# Reviewing nanobody mutations against Fictibacillus FliW

The nanobody covered a patch of the flagellar assembly factor FliW, from Fictibacillus, where short stretches of largely hydrophobic strand met loops bearing charged side chains. It reached this surface through CDR2 and CDR3. Every structure here, and every gain, loss or tie, was estimated by computation rather than measured.

Target sequence: MKLKTKFHGEIEMEQSNIITFEHGIPGFEEEREFIILPFEDTPFSILQSVKTAELAFVTTDPFMYFKDYDFTLPDSVVEGLEIKEQQDVFVQVIVTLRDELSKSTANLQAPVVINKVNNQGKQVVLNDRNYTPRHELFAEAAAERGV

Starting nanobody: QVQLVESGGGLVQAGGSLRLSCAASGRTSSVSAYGWFRQAQGKEREFVATIFVDIGHTYYTNSVKGRFTISRDDATNTVYLQMNSLKPEDTAIYYCAANTAIGIGLPVHPLDYDYWGQGTQVTVSS

Predicted structure:
Amino acid sequence: MKLKTKFHGEIEMEQSNIITFEHGIPGFEEEREFIILPFEDTPFSILQSVKTAELAFVTTDPFMYFKDYDFTLPDSVVEGLEIKEQQDVFVQVIVTLRDELSKSTANLQAPVVINKVNNQGKQVVLNDRNYTPRHELFAEAAAERGV
Amino acid sequence: QVQLVESGGGLVQAGGSLRLSCAASGRTSSVSAYGWFRQAQGKEREFVATIFVDIGHTYYTNSVKGRFTISRDDATNTVYLQMNSLKPEDTAIYYCAANTAIGIGLPVHPLDYDYWGQGTQVTVSS
């Protein structure tokens, strides 16, 4: 099938690549179908709406940037996504990219959790006080370079 | 750089209406979303509403849903906040804000916004 995208023009895709968010994403409850596309020449991905070409989120693997990032999925999420094994879980976080990359942030409070087996996804709001919607993505690298 | 100037604040009786305007100038083509925030005396600045430029999508804090409407006129680079059924607890300084980042999620926190106006006072009398 053909899909119009925000960053990749018109692409061919398979129905099996569609990730279904049963209740959408918080703030975008009417957007229930997405695909993940690579953001070429970057370590980021694009969570692209199937319905709305101009709606796309930049995402990344939070474990690549935040070595202490850790959370427990609520039982209701595990059941709702039909997660059977930990290895079936794919985690992304929404990133806000700024011109000054050291100011770019990741939403660690609300990871996007996807069951790779059935392509069901949910943005899960965590209750951990250590995680906020705006963690600086490159703060550790900037600190190591000598302030 | 984006400059934002709010207007339209004032004194209104409970149950009344006001329309706030935010005139945006400068590099407005780089703006991804505009937002309205408010700060009551002695409280932190809180999110009110946002509008995404490209998709026109809007989002509101729960306490204003159904009463407030954010909108944007692309031709004049003006963002509006129509405030109906005003309550005394809506009394605050209202700020317009602009987000110029790429790939934004739902920008409901002050730190999600790069540029700010000076604010306009809204006072709702009981």

Residues were numbered sequentially along each chain, not by an antibody scheme. All mutations were in the nanobody, and each trial was built on the current lead, initially the starting design.

## Trial 1: D54F+A101P+I102V+L106R

The predicted effect of D54F+A101P+I102V+L106R on target engagement was a large drop from the current lead. Before mutation, Asp54 in CDR2 had grazed FliW Lys6. In CDR3, Ala101 had rested on target Arg98, Ile102 had touched target Phe7 and paired backbones with Leu97, and Leu106 had covered target Gly27 and Phe28. The variant could not be placed reliably, leaving the cause unresolved.

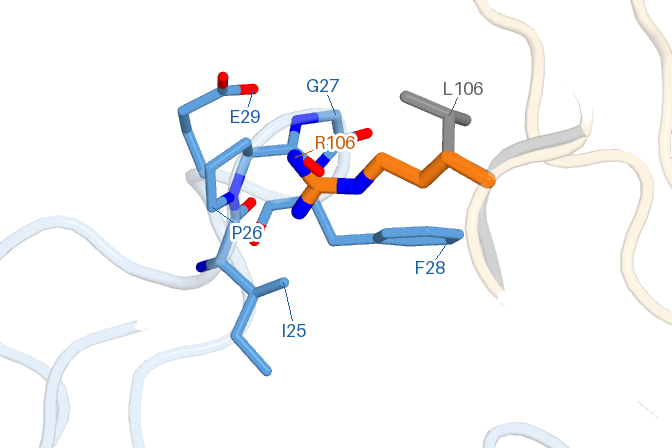
L106R near target Gly27 and Phe28, with the variant laid onto the earlier pose; the old side chain is gray, the new one orange and target residues blue. Only one of the repeated predictions is pictured each time, with dashes for its possible hydrogen bonds; the discussion ignores those that don't recur across predictions.

## Trial 2: F52Y+H109S

In the modelled complex, F52Y+H109S bound less favorably than the current lead. Phe52 in CDR2 had lain against FliW Phe28, while His109 in CDR3 had both leaned on and hydrogen-bonded to FliW Arg134. Tyrosine added a hydroxyl and serine removed a ring, but without a dependable pose neither effect could be traced.

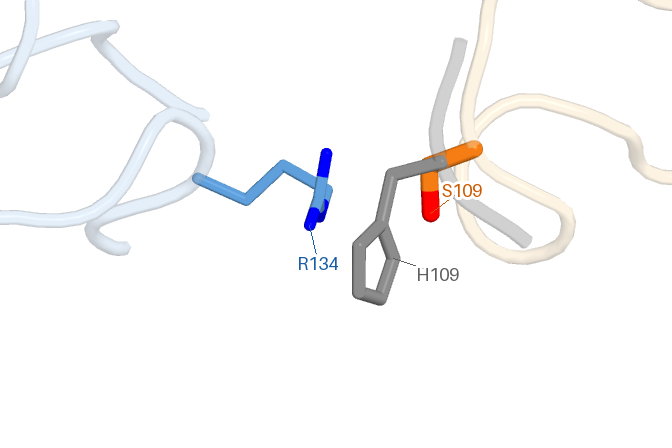
H109S beside target Arg134.

## Trial 3: D54N+Y59G+L111V+D112L

D54N+Y59G+L111V+D112L yielded a binder predicted to grip FliW far less firmly. Tyr59 in CDR2 had covered target Gly27. The CDR3 residues Leu111 and Asp112 had made backbone hydrogen bonds to target Arg98, with Leu111 also resting on Arg134. The binding mode became uncertain. Removing a ring and two negative charges from a binder facing basic residues may have contributed.

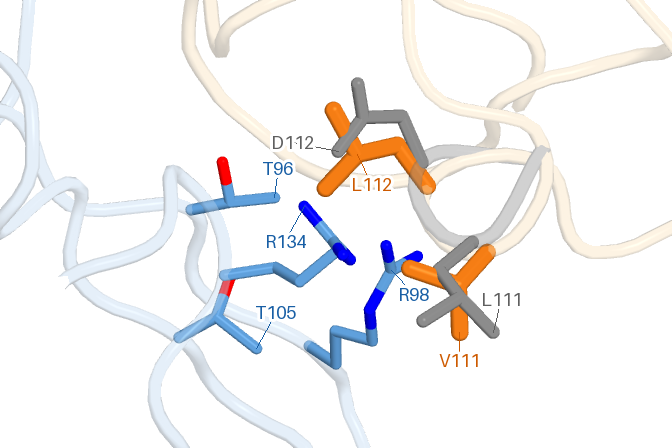
L111V and D112L near target Arg98 and Arg134, with the variant laid onto the earlier pose.

## Trial 4: L106F+D114S

With L106F+D114S, predicted affinity fell sharply. Phenylalanine put a rigid ring where Leu106 had met FliW Gly27 and Phe28, and serine removed the charge behind Asp114's salt bridge to FliW Arg98. Either CDR3 change could have been costly, but no trustworthy pose emerged to distinguish them.

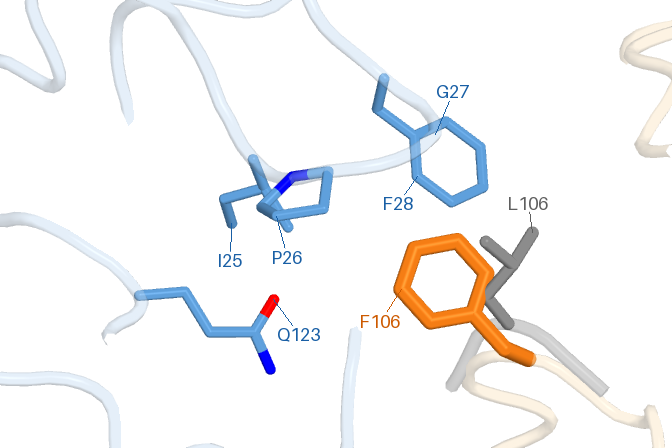
L106F near target Pro26, Gly27 and Phe28.

## Trial 5: F52Y+N99T+I104F+H109S

For F52Y+N99T+I104F+H109S, the computed binding verdict was strongly favorable, and all four mutations entered the current lead. In CDR3, Ile104 had only skimmed FliW Phe57, Val95 and Thr96, whereas Phe104 settled against Thr96. Tyr52 kept the contact with target Phe28. Thr99 brushed target Arg98, where Asn99 had made no steady contact, and Ser109 only grazed target Arg134.

Elsewhere, binder Ile102 gained packing against FliW Leu97, and Asp112 exchanged its backbone bond to FliW Arg98 for a salt bridge with Arg134. Because F52Y+H109S alone had fared worse, the gain depended on adding N99T, I104F or both. A broad ring lying against the target strand was a plausible explanation.

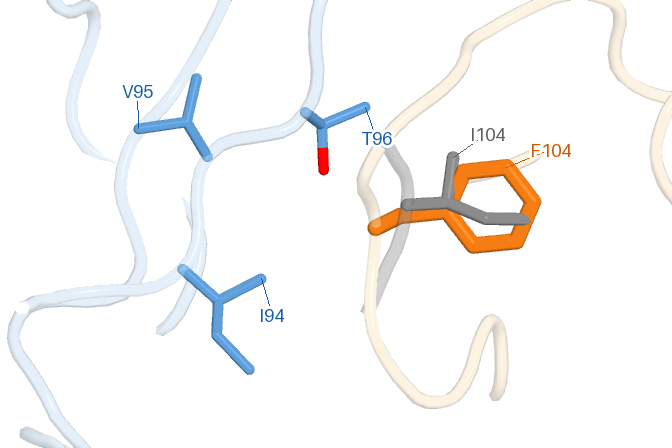
I104F beside target Ile94, Val95 and Thr96.

## Trial 6: S32N+P107V

The modelled effect of S32N+P107V was improved engagement, and both mutations were carried into the current lead. Neither position 32 in CDR1 nor position 107 in CDR3 touched FliW steadily, before or after. The contacts therefore did not explain the gain, although replacing proline might have let CDR3 adopt a more suitable shape.

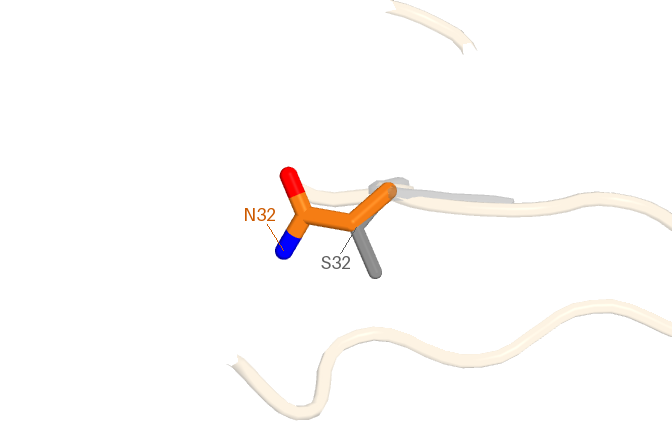
S32N, with no target residue close enough to be drawn.

## Trial 7: D54N+I55L+G103E+S109W

The D54N+I55L+G103E+S109W variant was predicted to bind much less favorably. In the current lead, Asp54 formed a salt bridge with FliW Lys6, Gly103 paired backbones with FliW Val58, and Ser109 hydrogen-bonded to FliW Arg134. The variant lost each of these, and Leu55 kept target Leu55 but gave up Ile55's contacts with target Thr52 and Glu54.

Glu103 instead bridged to target Lys6, touched Phe7 and Val58, and paired backbones with Leu97. Trp109 lay against target Pro133 and Arg134, while Ile102 reached target Arg98 and Asp99. These new contacts apparently did not compensate.

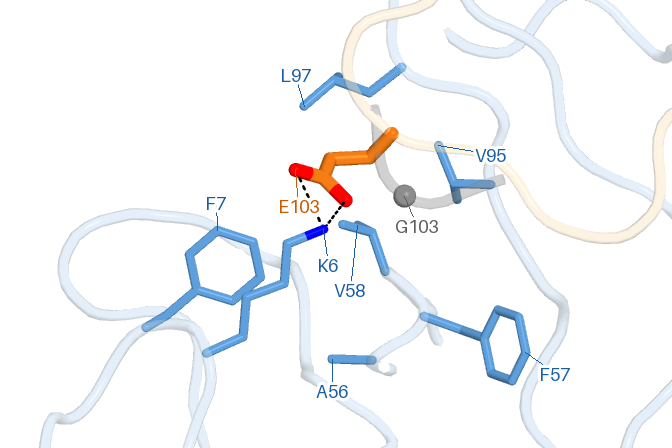
G103E among target Lys6, Phe7, Val58 and Leu97.

## Trial 8: N32S+F104I+V107P+S109N

N32S+F104I+V107P+S109N produced a far weaker predicted grip. Positions 32 and 107 returned to their starting residues, still without steady target contact. Ile104 again only skimmed the strands, losing the ring's packing on FliW Thr96, and Asn109 touched FliW Arg134 without a hydrogen bond. Ala101 regained contact with target Arg98. The loss was consistent with undoing earlier gains, though no single reversal was isolated.

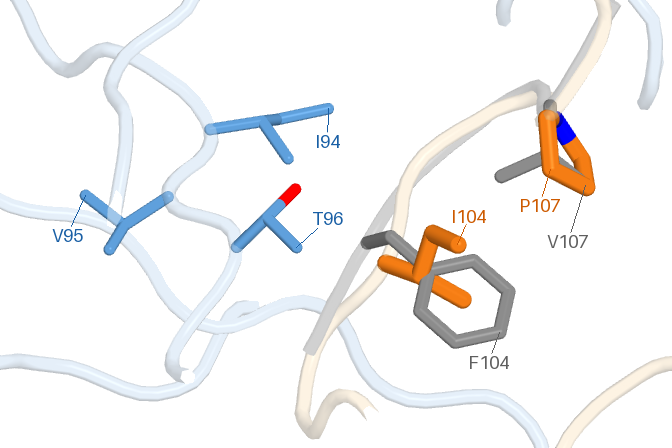
F104I and V107P, with target Ile94, Val95 and Thr96.

## Trial 9: G103Y+F104Y

Predicted affinity was greatly diminished by G103Y+F104Y. Tyr103 reached FliW Phe7, Phe39, Val58 and Leu97, but its backbone paired with Leu97 in place of Val58. Tyr104 still rested on target Thr96. The bulk at 103 may have displaced the loop, or the added hydroxyls may have been poorly accommodated on this hydrophobic surface.

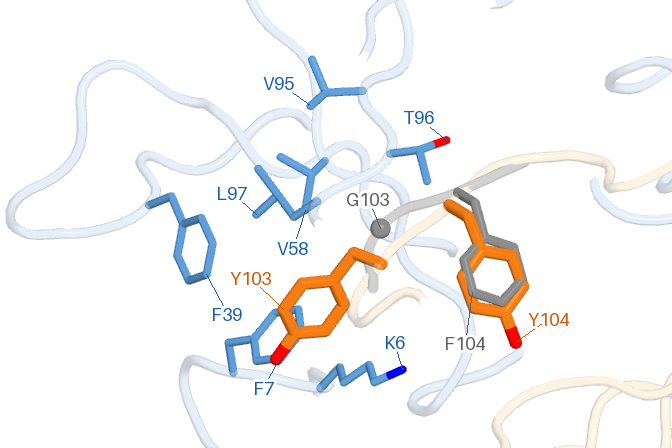
G103Y and F104Y near target Phe7, Phe39, Val58, Thr96 and Leu97.

## Trial 10: Y59W+F104E+G105T+S109L

The computed verdict on Y59W+F104E+G105T+S109L was strongly unfavorable. Trp59 preserved the contact with FliW Gly27. Glu104 left target Thr96 for Leu55, Phe57 and a salt bridge with Lys6, putting charge beside hydrophobic side chains. Thr105, like Gly105, only grazed target Phe28, Phe57 and Ile94, now also brushing Thr96. Leu109 touched target Arg134 without hydrogen bonding, and Gly103 lost its backbone bond to target Val58, suggesting a shifted CDR3.

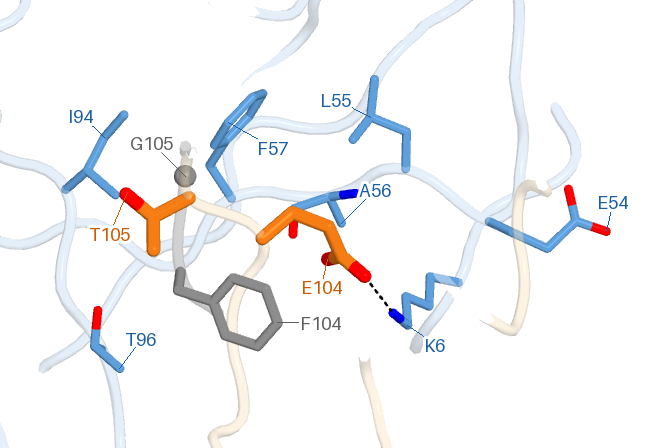
F104E and G105T near target Lys6, Leu55, Phe57, Ile94 and Thr96.

## Trial 11: F104I+S109H

F104I+S109H markedly reduced predicted engagement. Both positions reverted to their starting residues: Ile104 made only glancing contact with FliW Phe57, Val95 and Thr96, and His109 leaned on FliW Arg134 without serine's hydrogen bond. Since Thr99 remained, it was not enough by itself to sustain the gain. This strengthened the case for Phe104 without separating it from Ser109.

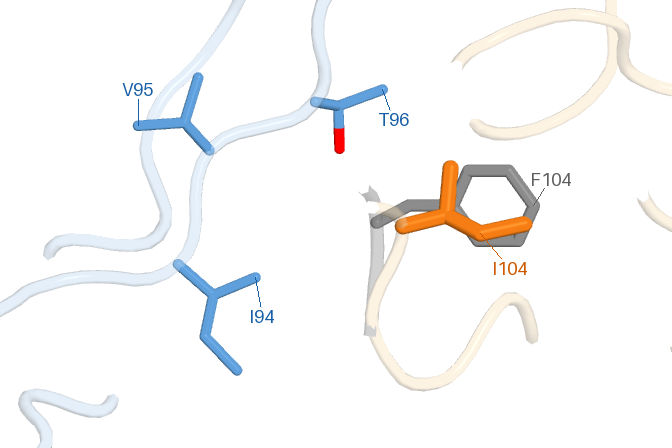
F104I beside target Ile94, Val95 and Thr96.

## Trial 12: D54L+G103F+G105V+S109T

In the model, D54L+G103F+G105V+S109T bound far less favorably than the current lead, and no reliable arrangement was found. Leu54 could not supply aspartate's salt bridge to FliW Lys6, although Thr109 retained a hydroxyl like the one that had bonded to FliW Arg134. Replacing both glycines with bulky residues may have crowded CDR3 against the target strands.

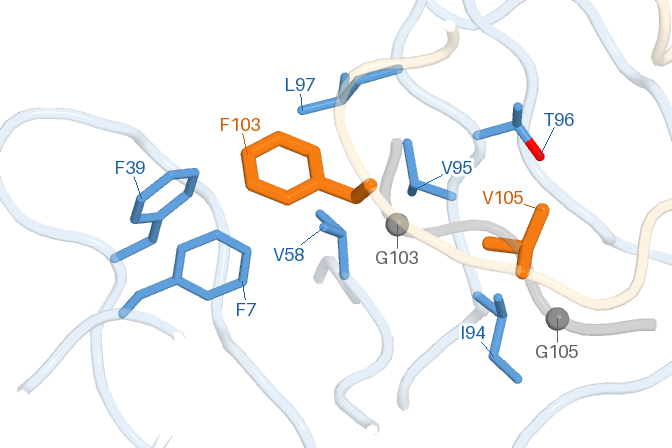
G103F and G105V near target Phe7, Val58, Ile94 and Leu97.

## Trial 13: Y52F+I55T

Y52F+I55T gave a binder expected to hold FliW much less firmly, with its position left in doubt. Tyr52 had lain against target Phe28, and Ile55 against target Thr52, Glu54 and Leu55. Phenylalanine had made the same contact in the starting design, so the smaller, more polar Thr55 was the likelier cause, though losing the tyrosine hydroxyl could also have mattered.

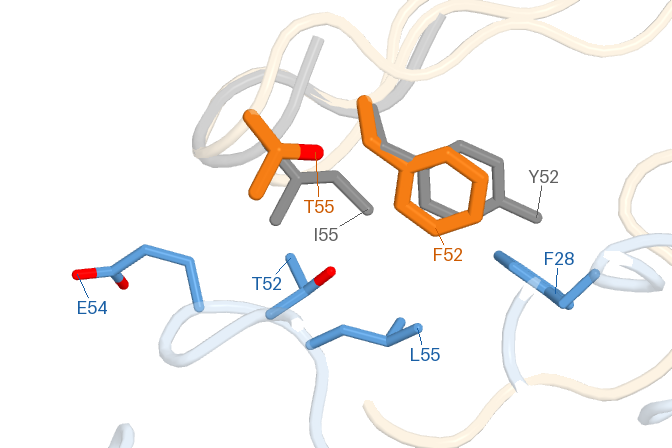
I55T and Y52F near target Phe28, Thr52, Glu54 and Leu55, with the variant laid onto the earlier pose.

## Trial 14: Y59W+L106N

Computed affinity dropped steeply with Y59W+L106N. Trp59 extended the contact with FliW Gly27 to Pro26, but Asn106 left Gly27 and merely brushed target Arg134. Binder Ile55 also lost target Leu55, while Ser109 and Leu111 lost their hydrogen bond and packing with Arg134. Leucine may have braced both CDRs, although Trp59, present in both this trial and trial 10, could not be cleared.

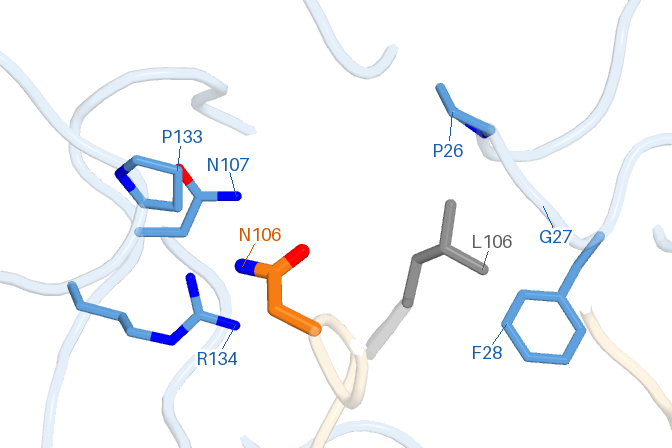
L106N near target Gly27, Phe28 and Arg134.

## Trial 15: G105L+D112Q

The predicted verdict for G105L+D112Q was decidedly unfavorable, and the model offered no credible pose. Gly105 had sat close to FliW Phe28, Phe57 and Ile94, where leucine might have filled a gap or met too little room. Glutamine removed the charge that had paired Asp112 with FliW Arg134. Crowding and lost charge both remained possible causes.

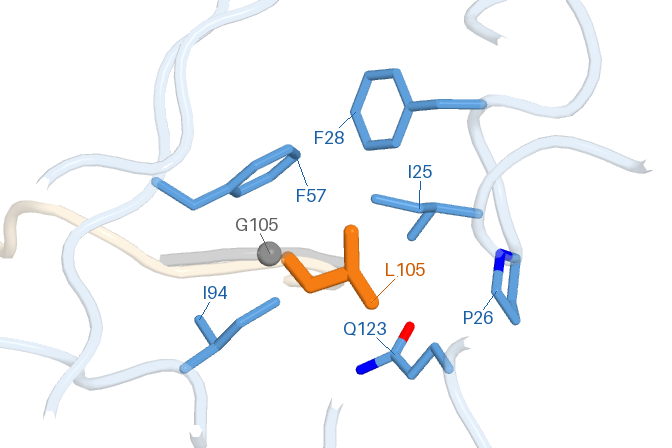
G105L among target Phe28, Phe57 and Ile94.

## Trial 16: Y52W+H57A+G105V+D112Q

Modelled engagement was greatly reduced by Y52W+H57A+G105V+D112Q. In CDR2, tryptophan enlarged the ring facing FliW Phe28, while alanine removed the His57 side chain that had touched Phe28 and hydrogen-bonded to the target Gly27 backbone. CDR3 again lost Gly105 and the Asp112 charge. With no settled pose, the contributions could not be separated.

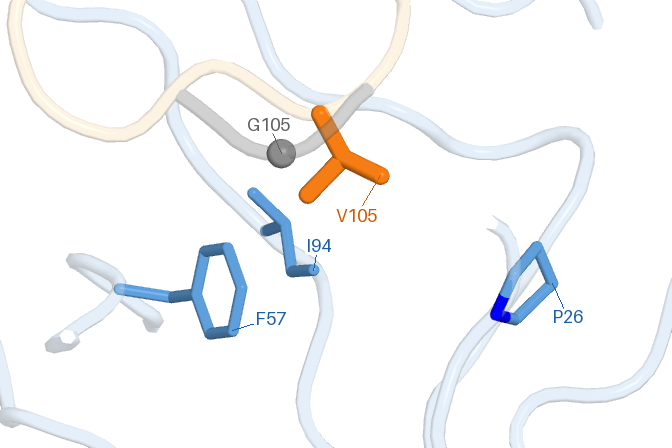
G105V near target Pro26, Phe57 and Ile94.

## Trial 17: L106F+D112R

L106F+D112R was predicted to bind far less favorably and could not be positioned with confidence. Arg112 put a positive charge where aspartate had paired with FliW Arg134, making repulsion plausible. Phenylalanine replaced the leucine over target Gly27, but as in trial 4 it accompanied the loss of a salt-bridging aspartate, so its own effect stayed unknown.

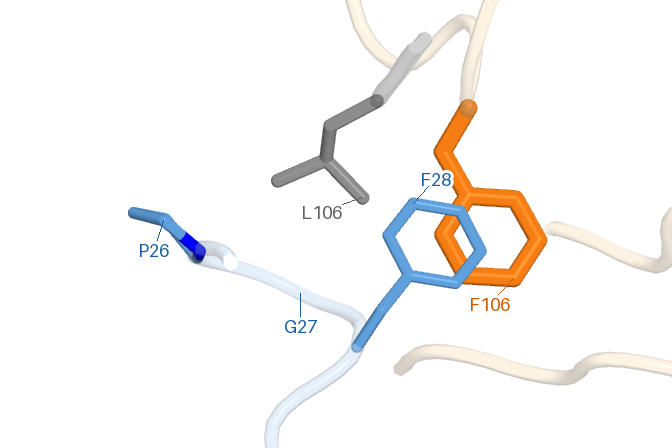
L106F near target Pro26, Gly27 and Phe28, with the variant laid onto the earlier pose.

## Trial 18: I102V+G103S

I102V+G103S yielded a binder predicted to grip about as firmly as the current lead, which was kept. Val102 retained the backbone bond and packing with FliW Leu97 and also touched FliW Asp99. Ser103 rested on target Val58, hydrogen-bonded to its backbone and paired backbones with Leu97. Meanwhile, Phe104 lost its packing on target Thr96, and Leu111 its backbone bond to target Arg98. The gains and losses seemed to balance, suggesting that position 103 had room for a small side chain.

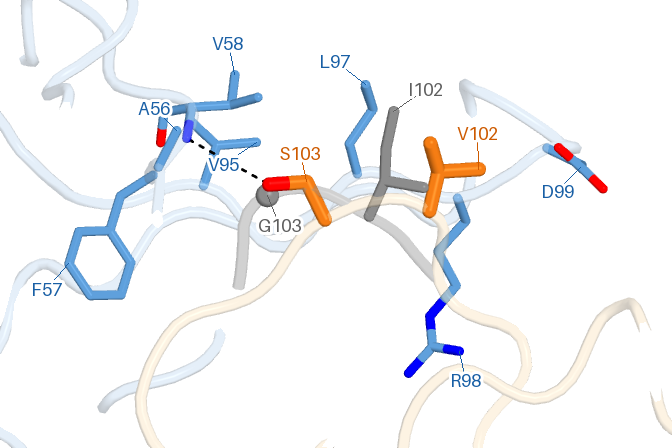
G103S and I102V near target Val58, Leu97 and Asp99.

## The final design and what FliW favored

The best design was that of trial 6, carrying S32N+F52Y+N99T+I104F+P107V+H109S. It was predicted to bind far better than the start, with a confidently modelled interface.

Final nanobody: QVQLVESGGGLVQAGGSLRLSCAASGRTSSVNAYGWFRQAQGKEREFVATIYVDIGHTYYTNSVKGRFTISRDDATNTVYLQMNSLKPEDTAIYYCAATTAIGFGLVVSPLDYDYWGQGTQVTVSS

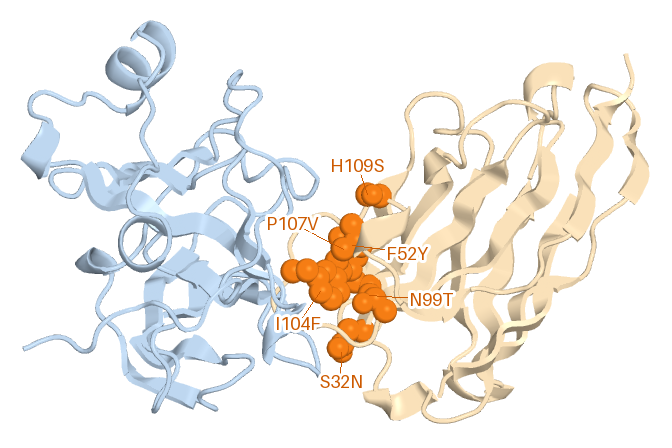
The whole final complex, with FliW pale blue, the nanobody pale orange and side chains that differ from the start as orange spheres.

Since every trial combined mutations, individual preferences remained inferences. At the center, the predictions favored a hydrophobic Ile or Val at binder position 102, pairing backbones with FliW Leu97, then Gly or Ser at 103 bonding to FliW Val58. Phenylalanine was preferred at 104, beside FliW Thr96, and glycine at 105. Asn32, Thr99 and Val107 came with gains that direct contacts did little to explain.

Over the target's Gly27–Phe28 loop, the predictions favored aromatic Tyr52 and Tyr59, hydrogen-bonding His57 and aliphatic Leu106, with Ile55 covering the neighboring FliW Leu55. The basic target residues were matched by acids: binder Asp54 with Lys6, Asp112 with Arg134 and Asp114 with Arg98. Binder Ser109 added a hydrogen bond to Arg134, and Leu111 spanned both arginines.

The predictions disfavored variants that removed or reversed those negative charges, put bulk at 103, enlarged 105, or made 55, 104 or 106 more polar. New salt bridges and broader packing did not rescue designs that disturbed the existing fit.